# Pairing a minibinder with a strand of a Sphingomonas nuclease-family protein

An exposed β-strand poses two chemical problems at once. Its backbone needs hydrogen-bond partners in register, while the greasy and charged side chains around it each need suitable neighbours. The target here, a thermonuclease family protein from an unclassified Sphingomonas, offers such a strand flanked by loops.

Target sequence: MSIDIRLFGADAFEKRQMCRTTSGCWPCGKAAQDYASKLLKAKPATIRLTGKQSYGRPIGTVDVGGQDLGEMMIAAGLAVPATSYLKGDPARAQRYVAAYETAQRRQLGAHAGYFVDPAKWRHGERLSCERRSSRE

Starting 84-residue minibinder: MSEEVELKLEKLDDGTFRLRVKFGPRFTVVFSGKDPSEVFRAWYDFLKLNGFDPEEFLKAPIPDPEAQKEFKKLFKEVIKEERK

Folding the sequences together gives this model.
Amino acid sequence: MSIDIRLFGADAFEKRQMCRTTSGCWPCGKAAQDYASKLLKAKPATIRLTGKQSYGRPIGTVDVGGQDLGEMMIAAGLAVPATSYLKGDPARAQRYVAAYETAQRRQLGAHAGYFVDPAKWRHGERLSCERRSSRE
Amino acid sequence: MSEEVELKLEKLDDGTFRLRVKFGPRFTVVFSGKDPSEVFRAWYDFLKLNGFDPEEFLKAPIPDPEAQKEFKKLFKEVIKEERK
Repeated sequence: MSIDIRLFGADAFEKRQMCRTTSGCWPCGKAAQDYASKLLKAKPATIRLTGKQSYGRPIGTVDVGGQDLGEMMIAAGLAVPATSYLKGDPARAQRYVAAYETAQRRQLGAHAGYFVDPAKWRHGERLSCERRSSRE
Repeated sequence: MSEEVELKLEKLDDGTFRLRVKFGPRFTVVFSGKDPSEVFRAWYDFLKLNGFDPEEFLKAPIPDPEAQKEFKKLFKEVIKEERK
């Protein structure tokens, strides 16, 4: 069974999105997808839907093995907090921001280099290493 | 694929409703709404988005017999309304 959910308050790198290290681009979007998929295959999950949709996908939170998947992805440097959506859930906002700051400090995932915010990436912004690679 | 699901409808202290749908041992999906119709419509929409036939879930067990009757009545109404 395949269930397609958009995470509430956590904005993961897009499937085709790349991040940058000193040696060039790496597929951080694929890494984010693989990270979530591996956890969902290994552990029980509870999905709580908000009742809203984004681009035809239900929006919700996901607990995997009793842990918040959005928080785990942010802590791994594979997603960023979408704080504008979290104004009504200050406890979750605090956890997501703390996870982001820790990942940034420890240079985990995308924080080992540079990246475009996934929201900006969806609107066409690209790293220079992406533009060269994607056009060829 | 044969999906075994179990539903649990709860009324919360604030008067809202929560539907828990257990898909075997691995997945639980939780729907919330102000009344049972809203929650069952969310369940209907979820089934359609994921390629399921909602009528196949009319027999899904709910532990409370009165909740089972209410579910069947209201979910049939949702299916009827959404078929337009």

All structures and binding effects below are computed, so they are plausible estimates and not measurements.

At the start, the binder's third strand pairs with the backbone of target Ala45, Ile47 and Leu49, and its first helix rests against target Ile3, Leu49 and Pro58. Replacements are always in the binder. Each mutant is built on the best design so far, called the reference, and compared with it.

## The paired strand and its surroundings

Problem: Would Val30Tyr + Phe52Ile be preferred over the reference for engaging the target?

Solution: No, the reference is predicted to bind better. Binder Val30 pairs with target Ile47 and Leu49 and lies against Arg48, while binder Phe52 touches target Met1. The mutant has no reliable placement, and neither replacement can be blamed alone.

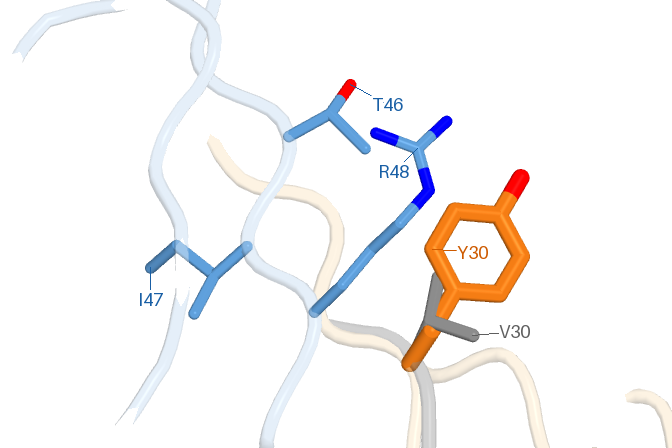
Val30Tyr beside target Thr46, Ile47 and Arg48, with the old side chain gray, the new one orange and target residues blue. Throughout, dashed lines are the polar contacts of just the one model drawn; the text goes by what most predictions agree on, which may be fewer bonds.

Problem: If Arg26Met goes into the binder, is the complex more or less stable?

Solution: About equally stable, by prediction. Binder Arg26 hydrogen-bonds to the backbone of target Leu40 and Lys41, whereas methionine leans on target Lys43 and Pro44. The backbone bond to target Ala45 stays, and binder Phe27 gains target Ile3 and Ile47, so new packing may offset the lost bonds.

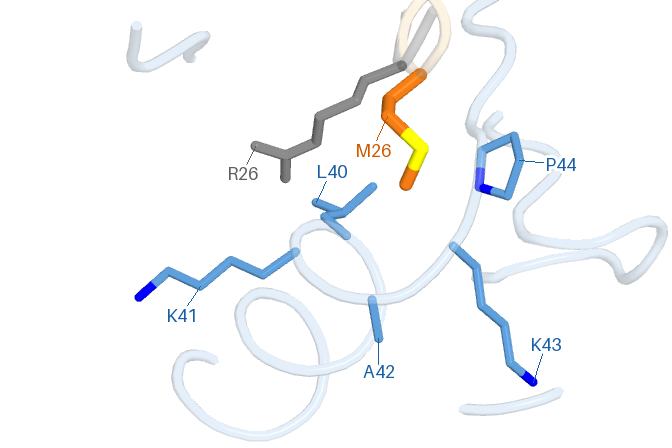
Arg26Met beside target Leu40 through Pro44.

Problem: Is complex formation favoured or disfavoured by Phe46Pro?

Solution: Disfavoured, in the model. Binder Phe46 covers target Ile3 and Leu49, and the mutant finds no convincing fit. Proline probably both removes this hydrophobic cover and disturbs the first helix.

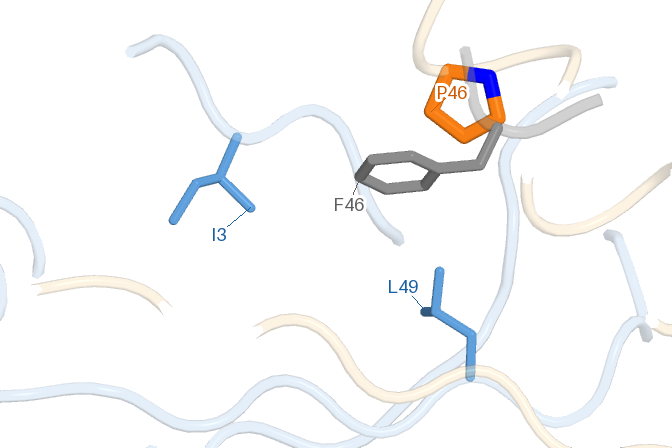
Phe46Pro with target Ile3 and Leu49.

## The amino termini and the paired strand

Problem: Would Met1Arg engage the target better than the reference does?

Solution: No, neither is predicted to bind better. The binder's first residue makes no lasting target contact in either form, which probably explains the indifference.

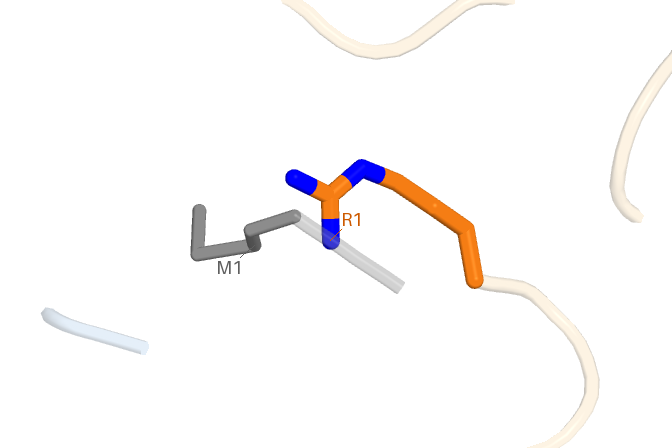
Met1Arg, with the old binder overlaid on the new pose and no target residue near enough to draw.

Problem: Does Phe23Tyr make the complex more or less stable?

Solution: Its computed stability is about the same. Either ring, on the binder's second strand, rests on target Met1, and the hydroxyl appears to add nothing.

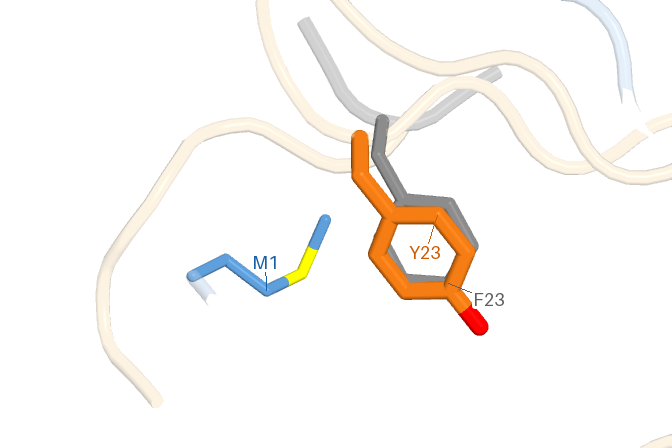
Phe23Tyr next to target Met1.

Problem: Does Met1Glu + Arg26Glu favour or disfavour complex formation?

Solution: It is predicted to disfavour it. No trustworthy bound arrangement emerges. Binder position 1 has no steady contact, so suspicion falls on Glu26, which cannot donate arginine's hydrogen bonds and may repel the carbonyls of target Leu40 and Lys41. The pair does not prove this.

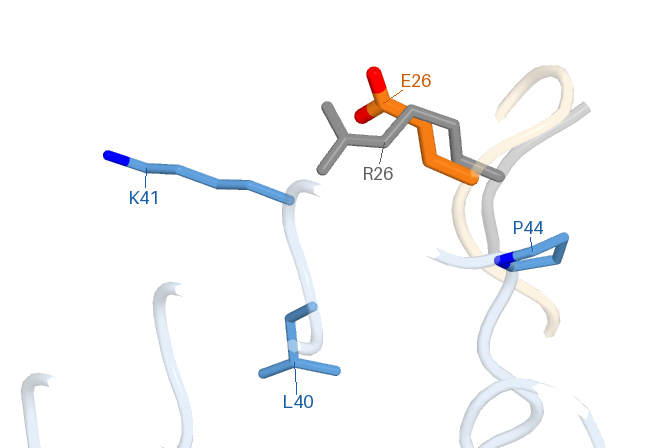
Arg26Glu with target Leu40, Lys41 and Pro44.

Problem: Would Arg26Gln + Val30Ile be preferred over the reference?

Solution: Yes, it is predicted to bind better and becomes the reference. Binder Gln26 keeps the bonds to target Leu40 and Ala45 but not Lys41. The larger Ile30, still β-branched and suited to a strand, keeps its pairing and reaches target Thr46 as well as Arg48. Binder Phe27 gains target Ile3 and Leu40, and binder Arg20 no longer sits near the like charge of target Arg48. The credit belongs to the pair.

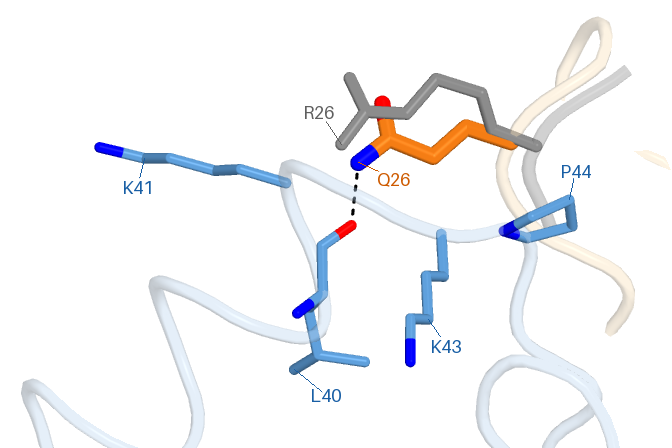
Arg26Gln with target Leu40, Lys41, Lys43 and Pro44.

## Along the third strand

Problem: With Phe27Ala in the binder, is the complex more or less stable?

Solution: Less stable, the model says. The binder's ring spans target Ile3, Leu40 and Ala45, whereas alanine only grazes Ala45, probably leaving that hydrophobic patch uncovered.

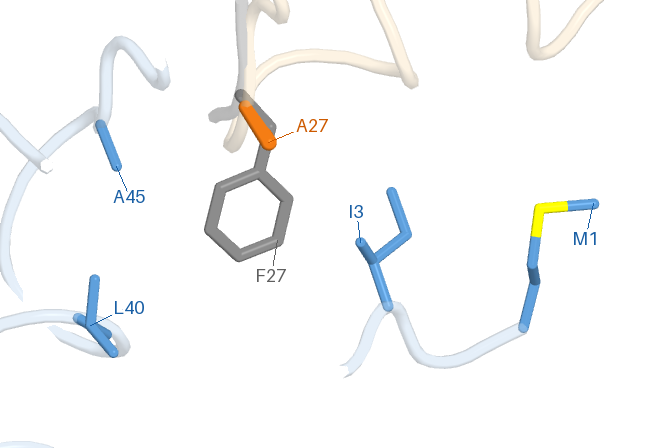
Phe27Ala among target Met1, Ile3, Leu40 and Ala45.

Problem: Is complex formation helped or hindered by Ser32Asp?

Solution: Neither, according to the prediction. Neither side chain holds a target contact. Binder Arg18 comes near target Arg48, a like-charge approach with no evident net cost.

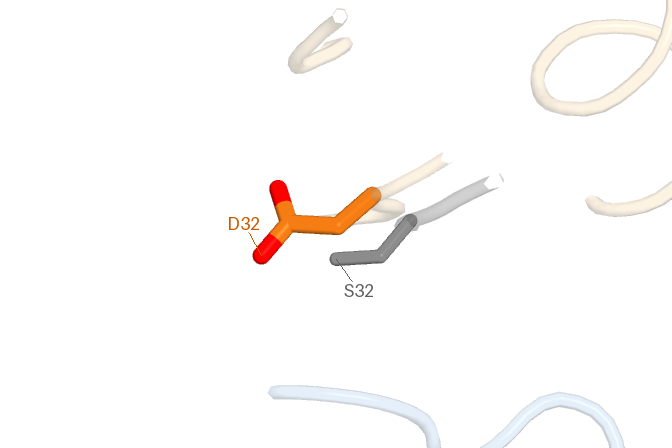
Ser32Asp, with no target residue within drawing range.

Problem: Would the target prefer Gln26Tyr to the reference?

Solution: No, the reference is predicted to bind far better. Binder Gln26 bonds to target Leu40 and Ala45, while the mutant cannot be placed with confidence. A rigid, bulky ring may not fit where flexible chains do.

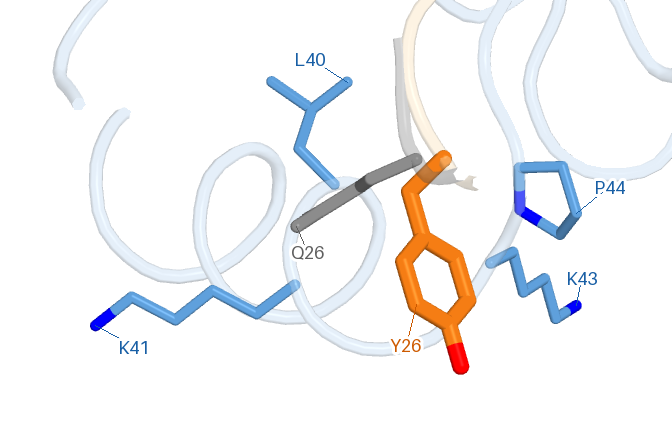
Gln26Tyr with target Leu40, Lys41, Lys43 and Pro44.

Problem: Does Gln26Asn + Ser32Asp leave the complex more or less stable?

Solution: Less stable, as modelled. Binder Asn26 keeps its backbone bond to target Ala45 but loses target Leu40, perhaps being too short. Binder Phe27 trades target Leu40 for Ile47, binder Phe52 leaves target Met1, binder Asn50 gains target Ile3, and binder Arg18 again nears target Arg48. Since Ser32Asp alone is neutral, asparagine is the likelier cause.

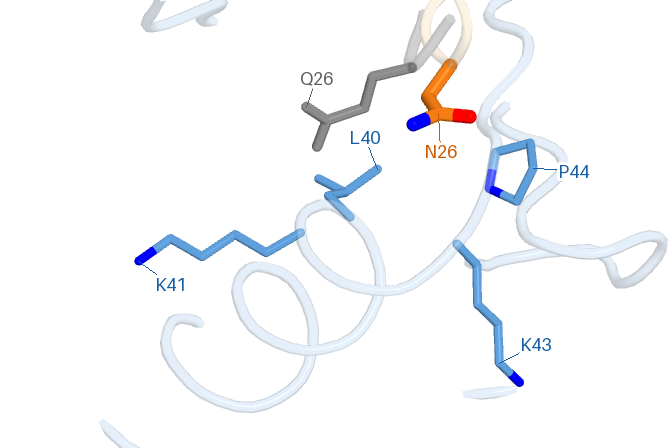
Gln26Asn with target Leu40, Lys41, Lys43 and Pro44.

## Around target Met1 and Leu49

Problem: Is complex formation favoured or disfavoured by Phe52Leu?

Solution: Neither, as far as the model can tell. Leucine only brushes target Met1, and binder Phe27 loses target Leu40, suggesting that neither contact is critical.

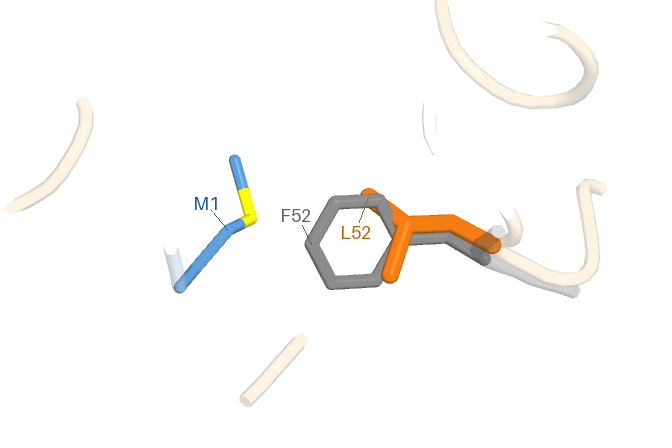
Phe52Leu next to target Met1.

Problem: Would Phe31Gln be preferred over the reference for engaging the target?

Solution: Yes, its predicted binding is better, and it is carried forward. Glutamine lies against target Leu49 just as the ring does. Binder Asn50 gains target Ile3 and Asp4, although binder Phe27 loses target Leu40. The slimmer side chain may let the first helix settle closer.

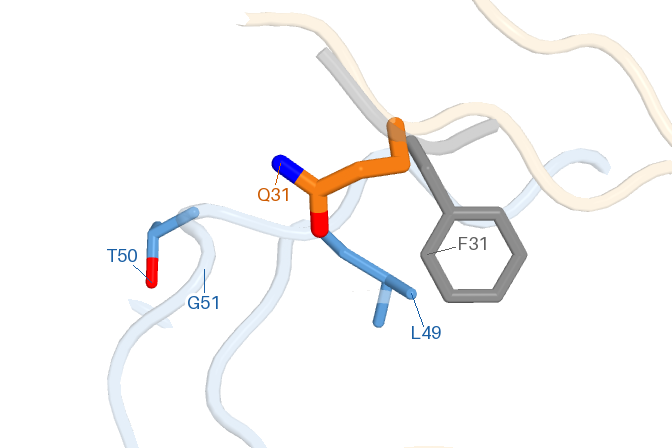
Phe31Gln with target Leu49, Thr50 and Gly51.

## The binder's helices

Problem: If Ala67Leu goes in, is the complex more or less stable?

Solution: It is expected to be about equally stable. This third-helix position has no persistent target contact either way, and a new contact between binder Ala42 and target Gly51 brings no clear benefit.

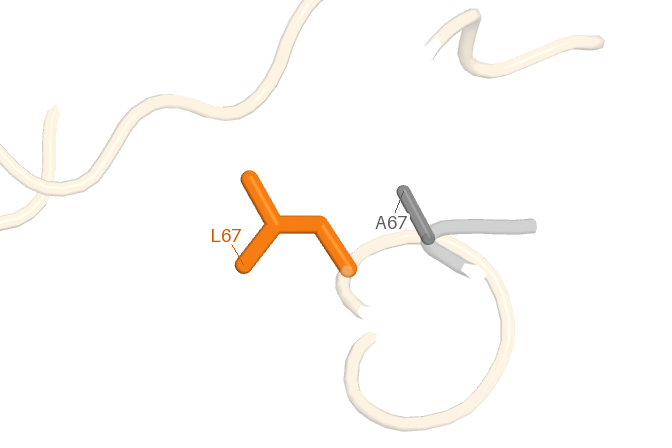
Ala67Leu, with no target residue close enough to show.

Problem: Does Asp45Met favour or disfavour complex formation?

Solution: The prediction favours it, and the mutant becomes the reference. Binder Asp45 hardly reaches target Gln53, while methionine lies along target Gly51, Lys52 and Gln53. A longer, uncharged chain is presumably easier to bury against this loop than a carboxylate.

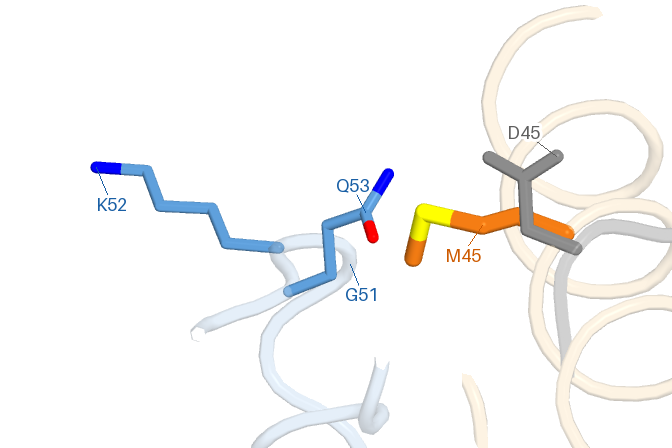
Asp45Met with target Gly51, Lys52 and Gln53.

Problem: Would Trp43Phe engage the target better than the reference does?

Solution: Yes, it is computed to bind better and is kept. Binder Trp43 only skims target Leu49, and phenylalanine makes no lasting contact, so the contacts do not explain the gain.

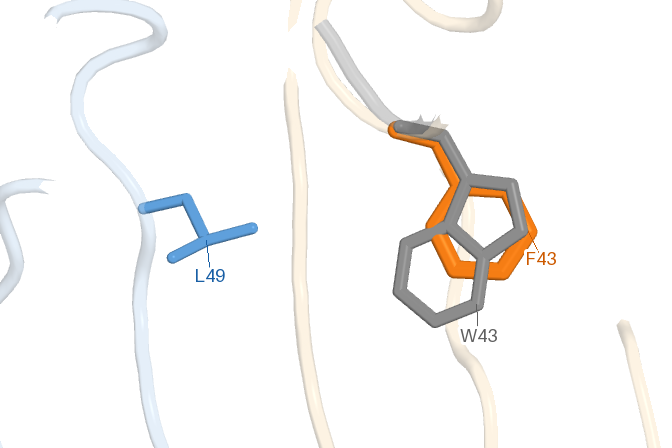
Trp43Phe with target Leu49.

## Target Arg48 and the loop before the strand

Problem: Does Arg18Glu + Gln26Met make the complex more or less stable?

Solution: Predicted stability is about equal, so the reference stays. Binder Glu18 forms a new salt bridge with target Arg48, but binder Arg20 also approaches that positive charge. Binder Met26 exchanges the bond to target Leu40 for packing on Lys43 and Pro44. These gains and losses may cancel.

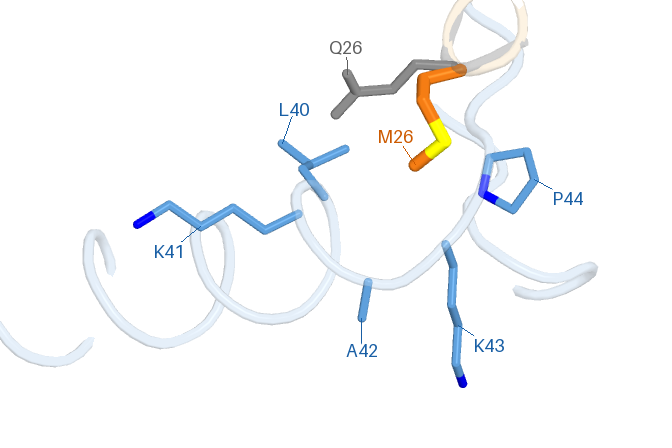
Gln26Met beside target Leu40 through Pro44.

## The whole interface

The best design carries Arg26Gln + Val30Ile + Phe31Gln + Trp43Phe + Asp45Met. It is predicted to bind far better than the start, with a confidently modelled interface.

Final sequence: MSEEVELKLEKLDDGTFRLRVKFGPQFTVIQSGKDPSEVFRAFYMFLKLNGFDPEEFLKAPIPDPEAQKEFKKLFKEVIKEERK

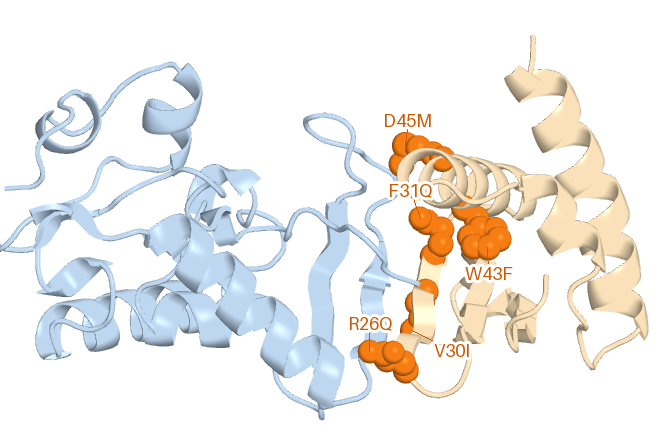
The final complex, with the target pale blue, the binder pale orange and side chains that differ from the start as orange spheres.

The predictions favour a binder strand whose positions 26, 28 and 30 pair with the backbone of target Ala45, Ile47 and Leu49. Binder position 26 suits a long, flexible side chain such as glutamine, with methionine and arginine tolerated. Position 27 wants a large hydrophobic group over target Ile3 and Ala45. Isoleucine at 30 does well alongside Gln26, and glutamine is preferred to phenylalanine at 31.

On the binder's first helix, the predictions favour Met45 against the target's Gly51 to Gln53 loop, Phe46 over target Ile3 and Leu49, and phenylalanine over tryptophan at 43. Binder Leu49 and Asn50 complete this face, reaching the target's loops around Pro58 and Asp4 respectively.

The predictions argue against tyrosine at binder position 26, alanine at 27 and proline at 46. Asparagine or glutamate at 26 and tyrosine at 30 also look best avoided, though each is seen only together with a second replacement.